Mutational analysis of a minibinder against a GST N-terminal domain-containing protein

The starting design was a 69-residue, three-helix minibinder that sat with its second and third helices against a GST N-terminal domain-containing protein from leotiomyceta.

Target sequence: MAMTARLVLNYKGIPYKTEWIEYPDLKPTFSKFGIPAHTSGPYEYTSPTIRLPSGEYVMESRVIADKLEQLHPSPSLHLDSPYLARMEQLLPKIQNAVRPIFMPRVPKTFLNPVSRDYFVATREKAIGMSLDEYASKNTEQAWEDVRPLVKELAGVYAENPQGPFLMGNDVSYADFMVVGFLRMFDRLGAVDQLFAMDGGEKLKEVYGACAKWLERDTY

Starting binder: ITLPQMVDEFSDIVREAREAARSGELTLEALDRFEERLRRRARRRGYSEEEANEIPIYFLVYLLLNFSN

The predicted pose of the binder on its target:
């Protein structure tokens, strides 16, 4: 469940099966436990590794995407778009604002039991409370805090109203970053609340426009 | 070749790339060197030319899965 990466693969037509993704090897934050990071049997597709937004991760993803674009140039990810730089600044703010909404839901939705126990223990220690208490205290404020950011994101989409994408009619890697986030929230059962906000109709539009690249294993 | 098979057969290169990514040393030059090593080993192990061309792509996909949202 690396949503942005799946969108890129499907967009470029690179064949894959989700069972090819080795789940424990995609979670570097769990290596400390020597979690059975290898699955010796048939691989299942993995839940996306939940990564806290950081400049380091975003920049390294950009370098990897640049190399992939070099090796597989068509169809283009438009990595030189000014909208990519804008999403690299805006999307982390959105993700940080909604952390109380998604962090408590990640363990049950995306993690196997061993990884779940590690995630819960480490996060509860860091925040000084249970994930349930964290959610109950902070969820309402998180929804209010993200509201102006959703409106700001919709404003960026409105700069090219001729189509559903940031560049208008041309989809790009920047759109896949946005849609990957929306897909995560959809899997967590929380995306409709974003779509209901002022400007959320733009997010629903781009999410729908990328449906062909949001492949599911069980069709 | 499959992504899990690539990860298993090239596990040392994959580990080095993960370490470079975590330390902020995963540059385009480093990726060029990893690509060259991947191709060289694929040829030595008797992979077809088509497979040898695909292995670096799957390696980048693996890295993208680990270091993107």
């Amino acid at each position: 469940m690396a949503m942005t990466a799946r969108l890129v693969l499907n967009y470029k037509g690179i064949p894959y099966k989700t069972e090819w993704i080795e789940y424990p090897d995609l979670k570097p934050t769990f290596s400390k436990f020597g979690i059975p990071a290898h699955t010796s049997g048939p691989y299942e597709y993995t839940s996306p590794t939940i990564r806290l937004p950081s400049g380091e991760y975003v920049m390294e993803s950009r370098v990897i995407a640049d190399k992939l674009e070099q090796l597989h140039p068509s169809p283009s990810l438009h990595l030189d778009s000014p909208y990519l730089a804008r999403m690299e600044q805006l999307l982390p703010k959105i993700q940080n604002a909604v952390r109380p909404i998604f962090m408590p839901r990640v363990p049950k939705t995306f993690l196997n039991p061993v990884s779940r126990d590690y995630f819960v223990a480490t996060r509860e220690k860091a925040i000084g409370m249970s994930l349930d208490e964290y959610a109950s205290k902070n969820t309402e404020q998180a929804w209010e805090d993200v509201r102006p950011l959703v409106k700001e994101l919709a404003g960026v989409y409105a700069e090219n109203p001729q189509g559903p994408f940031l560049m208008g009619n041309d989809v790009s890697y920047a759109d896949f970053m946005v849609v990957g986030f929306l897909r995560m929230f959809d899997r967590l059962g929380a995306v409709d609340q974003l779509f209901a906000m002022d400007g959320g109709e733009k997010l629903k539009e781009v999410y729908g426009a990328c449906a062909k690249w949001l492949e599911r294993d069980t069709y | 070749i499959t992504l899990p098979q690539m990860v298993d057969e090239f596990s040392d290169i994959v580990r080095e790339a993960r370490e470079a990514a975590r330390s902020g040393e995963l540059t385009l030059e480093a990726l060029d060197r990893f690509e060259e090593r991947l191709r060289r080993r694929a040829r030595r192990r008797g992979y077809s030319e088509e497979e040898a061309n695909e292995i670096p792509i799957y390696f980048l996909v693996y890295l993208l899965l680990n270091f993107s949202n």

On binder helix 3, Ile57, Leu60, Val61, Leu63, Leu64 and Leu65 covered a hydrophobic surface that included target Ala5, Leu9, Ile14, Ile64, Leu68 and Leu71. From helix 2, Asp32 and Glu35 formed salt bridges to target Lys67, while the binder's N-terminus rested on target Trp20. Nothing was measured experimentally; all structures and effects on binding were computed. Each variant was made from, and compared with, the best design so far, called the parent.

Variant 1. Mutations Leu31Trp and Phe67Trp in the binder were predicted to weaken binding greatly. Leu31 had lain against target Val63 and Lys67, and Phe67 against target Tyr57 and Ile64. The variant could not be placed reliably. Two indole rings may have been too bulky for these sites, although neither mutation could be blamed individually.

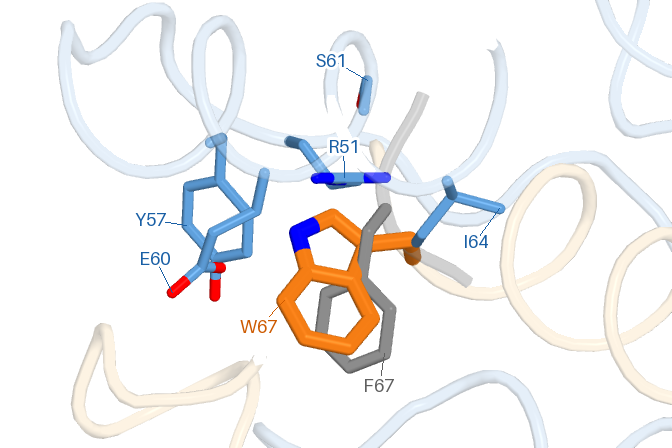
Binder Phe67Trp, laid onto the parent's pose near target Tyr57, Ser61 and Ile64, with the old side chain gray, the new one orange and target residues blue. The close-ups each come from a single predicted structure, whose polar contacts are dashed; a bond that most other predictions lack is treated as absent in the text.

Variant 2. Owing to Glu35Phe and Leu60Lys, the modelled complex became much weaker, and its geometry was uncertain. Phenylalanine could not reproduce the salt bridge from Glu35 to target Lys67. Lysine brought a positive charge where Leu60 had nestled among target Ile64, Lys67, Leu68 and Leu71. Either change could have been costly.

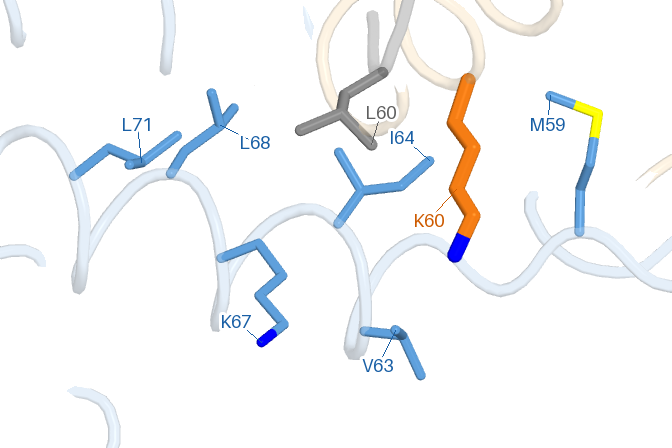
Binder Leu60Lys with target Ile64, Lys67, Leu68 and Leu71.

Variant 3. Per the model, Phe67Ala probably enhanced recognition of the target. The phenylalanine's contacts with target Tyr57 and Ile64 disappeared, along with its backbone hydrogen bond to Ser61, and alanine lay against target Glu60 instead. The binder shifted, suggesting that removing the ring let it settle more favorably. This variant became the parent.

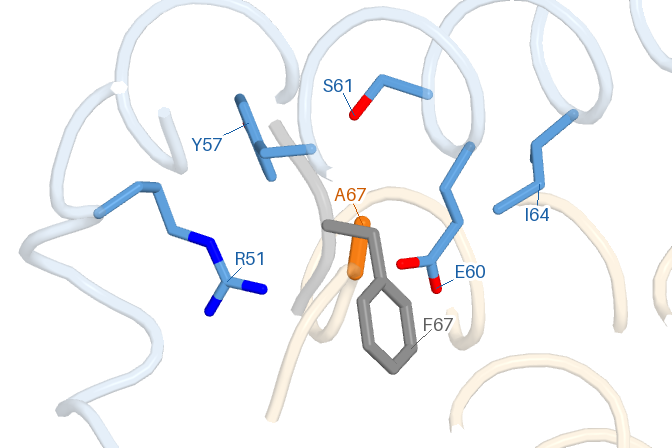
Binder Phe67Ala with target Tyr57, Glu60, Ser61 and Ile64.

Variant 4. Mutation Ala21His in binder helix 1 weakened predicted binding. Alanine had only grazed target Glu60, whereas histidine reached Tyr57, Glu60 and Ile64. More contact was thus no guarantee of improvement, perhaps because the polar ring was awkward to accommodate in this space.

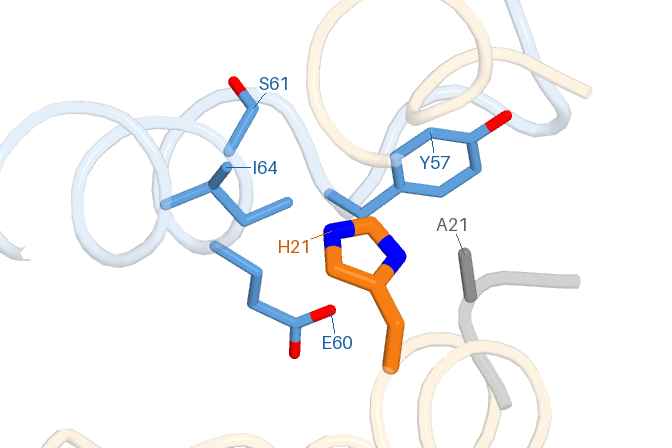
Binder Ala21His with target Tyr57, Glu60 and Ile64.

Variant 5. Owing to Val61Ala, the computed complex strengthened greatly. This helix 3 position still touched target Leu9, but the binder moved, and its Leu3 and Leu65 both gained contact with target Tyr16. The branched valine may have held the helix away from a better fit. The new parent carried both Val61Ala and Phe67Ala.

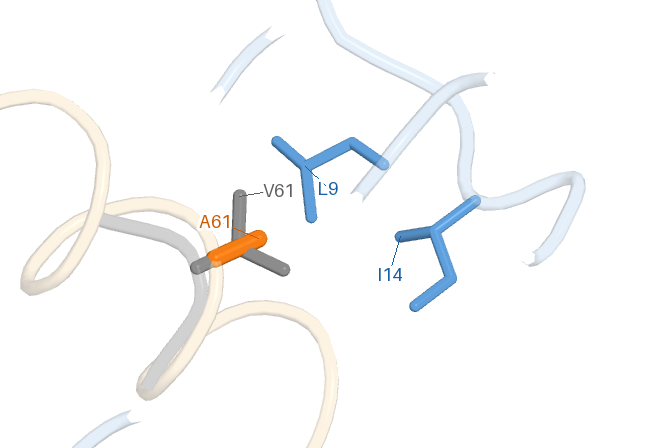
Binder Val61Ala with target Leu9 and Ile14.

Variant 6. According to the model, Leu60Tyr probably impaired recognition. Tyrosine kept the contacts with target Lys67, Leu68 and Leu71 but lost Ile64. As the pose changed, binder Glu35 also ceased to pack against target Lys67 and Leu71. The site appeared to suit a compact aliphatic side chain better than a long, hydroxyl-bearing aromatic one.

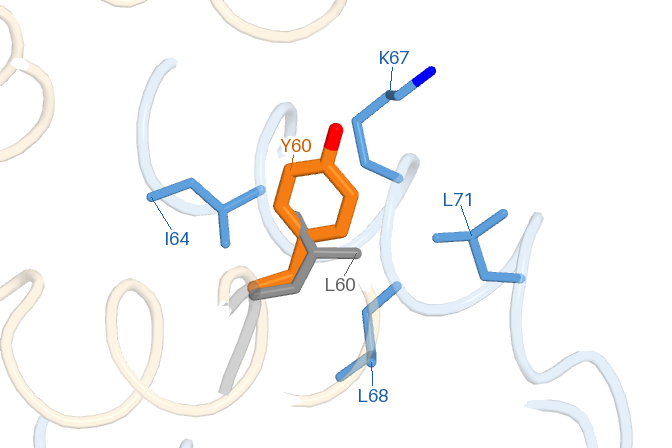
Binder Leu60Tyr with target Ile64, Lys67, Leu68 and Leu71.

Variant 7. Mutations Asp32Glu and Ile57Phe in the binder sharply weakened predicted binding. In the parent, Asp32 paired with target Lys67, and Ile57 sat near target Ile14. Both substitutions preserved chemical character while adding size, so crowding was plausible, but no dependable arrangement emerged to show the cause.

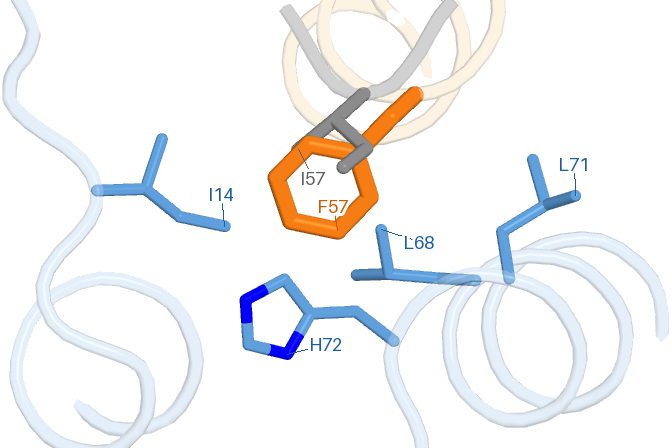
Binder Ile57Phe with target Ile14, Leu68, Leu71 and His72.

Variant 8. With Glu19Asp and Ala67Met, the modelled complex weakened. Position 19, in helix 1, made no consistent target contact in either form. At position 67, methionine touched target Ile64 in place of Glu60, and the binder shifted. This fitted a preference for a small residue there, although aspartate's poorer helix-forming tendency could also have contributed.

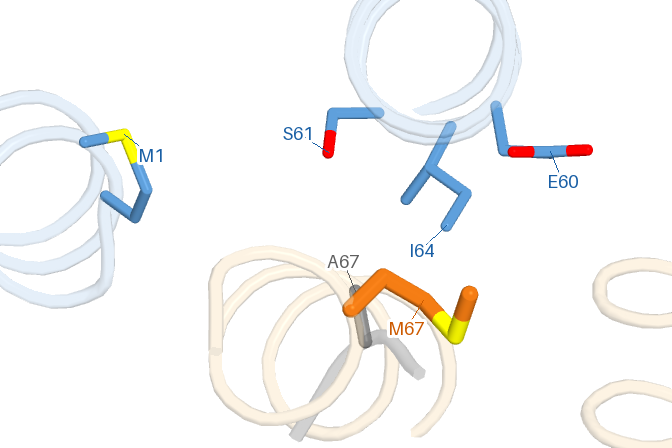
Binder Ala67Met with target Glu60, Ser61 and Ile64.

Variant 9. Per the model, Ala21Gln with Ala61Ile probably impaired recognition severely. Ala21 had rested on target Glu60, whereas glutamine merely brushed Ile64. Isoleucine still met target Leu9, but the binder moved. Despite some new interactions, packing was lost between binder Leu3, Tyr58 and Leu64 and target Tyr16, Pro15 and Val8, respectively. Both mutations enlarged positions where single changes had favored alanine, so either could have been responsible.

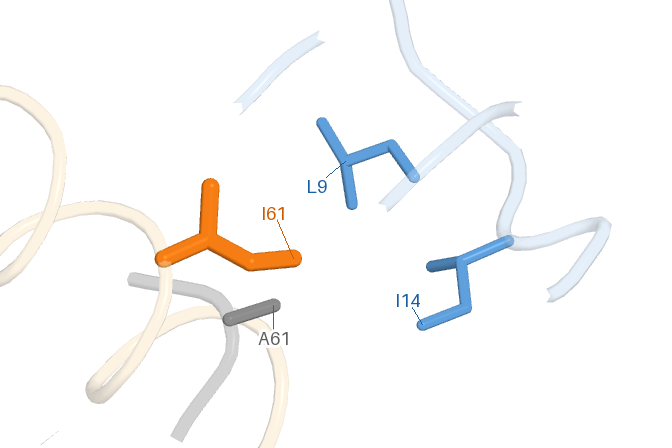
Binder Ala61Ile with target Leu9 and Ile14.

Variant 10. Mutation Arg39Val in binder helix 2 left predicted binding about as it was. Arginine had scarcely reached target Leu71, and valine made no persistent contact. The pose shifted and binder Ser68 met target Tyr57, without clear benefit. Position 39 appeared peripheral, and the parent was retained.

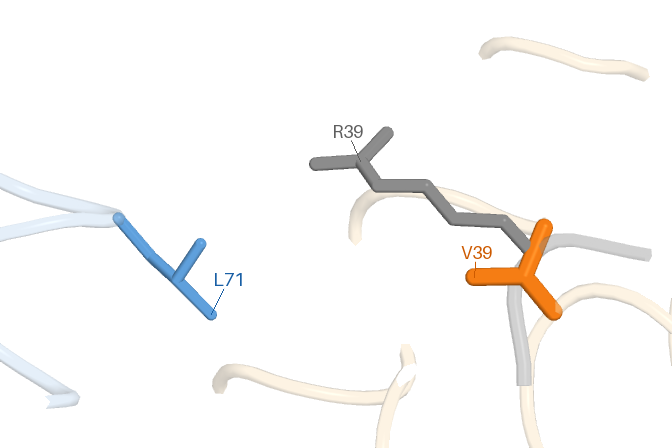
Binder Arg39Val with target Leu71.

Variant 11. Owing to Pro4Glu and Ser68Gln, the complex was predicted to strengthen. Pro4 had touched target Trp20, but glutamate found no regular partner. In the binder's C-terminal loop, glutamine preserved the backbone hydrogen bond to target Glu60 and added packing against Pro48. Its longer reach offered one explanation, although the mutations were not tested separately. Both were carried into the new parent.

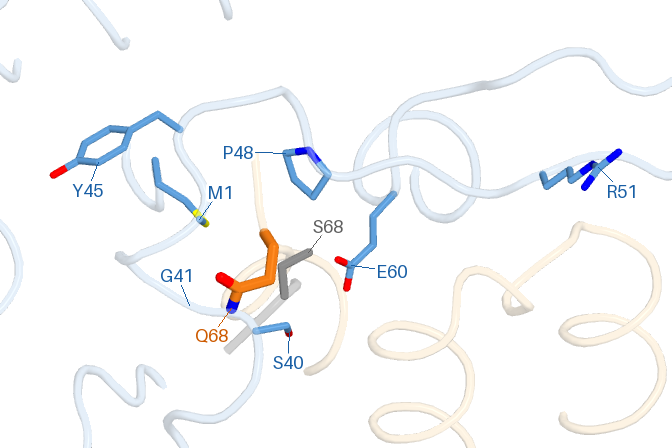
Binder Ser68Gln with target Pro48, Arg51 and Glu60.

Variant 12. In the model, Arg15Met probably left recognition intact. Arginine at this helix 1 position had not engaged the target consistently, whereas methionine lay against target Phe33. Although methionine pairs well with aromatic rings, the contact brought no evident advantage, and the mutation was not kept.

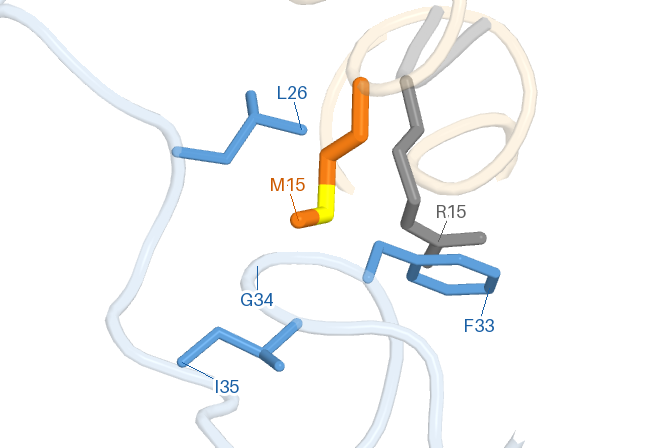
Binder Arg15Met with target Leu26, Phe33 and Ile35.

Variant 13. Mutations Gly24Ser and Asp32Ser in the binder left computed binding essentially unchanged. Loop residue 24 kept its main-chain hydrogen bond with target Arg51 and added a bond to the backbone of Thr49. At position 32, a hydrogen bond replaced the salt bridge to target Lys67. Both changes may have been harmless, or a gain may have offset a loss. Neither was adopted.

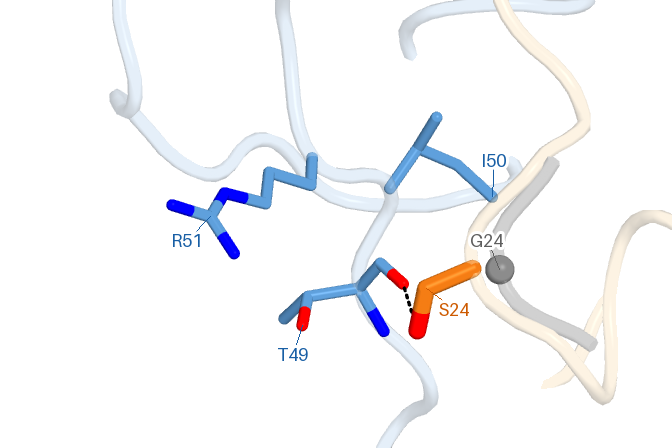
Binder Gly24Ser with target Thr49, Ile50 and Arg51.

Variant 14. As a result of Asp32Leu and Tyr62Met, the predicted complex weakened greatly. Leucine gave up the salt bridge and only skimmed target Lys67, against which binder Glu35 also stopped packing. Methionine kept the tyrosine's contact with target Trp20 but lost its hydrogen bond to Glu22. These polar losses probably mattered, though their shares could not be separated.

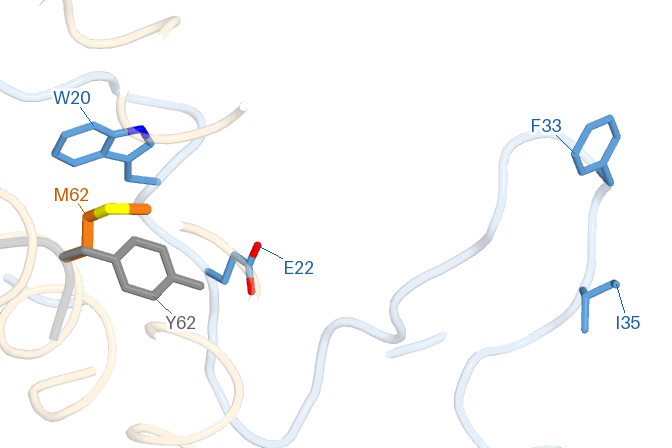
Binder Tyr62Met with target Trp20 and Glu22.

Variant 15. Per the model, Val7Leu probably left recognition much the same. Valine in helix 1 had made no sustained target contact, and the longer leucine reached target Phe33. As with Arg15Met, touching this ring seemed to add little, and the parent was kept.

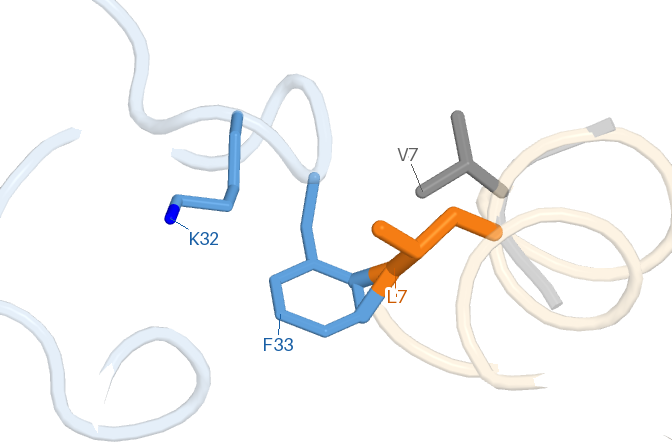
Binder Val7Leu with target Lys32 and Phe33.

Variant 16. Mutation Glu35Leu in the binder was expected to weaken binding greatly. Leucine still touched target Lys67 but lost both the salt bridge and the contact with Leu71, while binder Leu28 no longer lay against Lys67. Glutamate apparently served two purposes, pairing its carboxylate with the lysine and laying its methylene groups along the target helix.

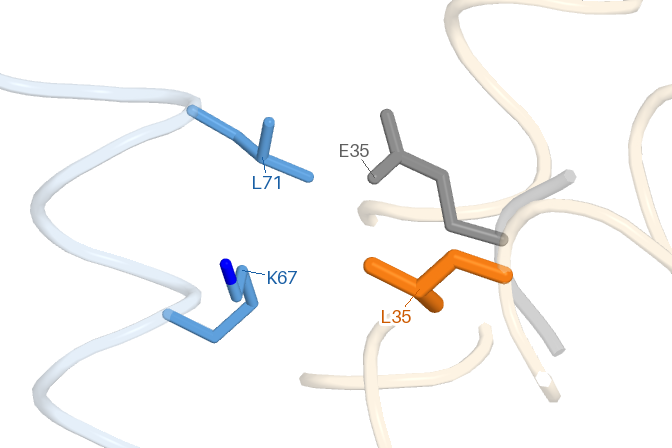
Binder Glu35Leu with target Lys67 and Leu71.

The best design overall was variant 11, which carried Pro4Glu, Val61Ala, Phe67Ala and Ser68Gln. Its predicted binding was far better than that of the starting design, and its interface was modelled with confidence.

Final binder: ITLEQMVDEFSDIVREAREAARSGELTLEALDRFEERLRRRARRRGYSEEEANEIPIYFLAYLLLNAQN

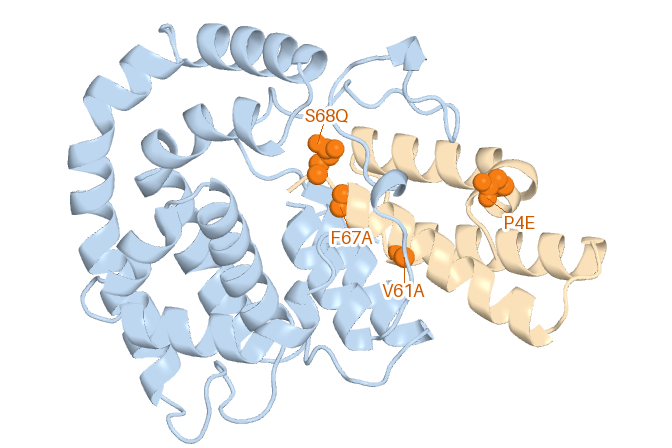
The whole final complex, with the target pale blue, the binder pale orange and side chains that differ from the start as orange spheres.

Taken together, the predictions favored a binder whose third helix laid aliphatic side chains across the target's hydrophobic surface. Binder Leu60 met target Ile64, Leu68 and Leu71, while binder Leu64 and Leu65 covered the region around target Ala5 and Leu9. Polar interactions bordered this core. The best supported was the pairing of binder Glu35 with target Lys67. A short polar residue at binder position 32, and Tyr62 bonded to target Glu22, also seemed worth preserving, as did Ile57 and Gln68, though the evidence came only from double mutations.

Small side chains mattered as well: the predictions favored alanine at binder position 61, facing target Leu9, and at positions 21 and 67, beside target Glu60. They argued against enlarging these residues, replacing Leu60 with tyrosine or making position 35 hydrophobic, and they offered no clear reward for extra contact with target Phe33.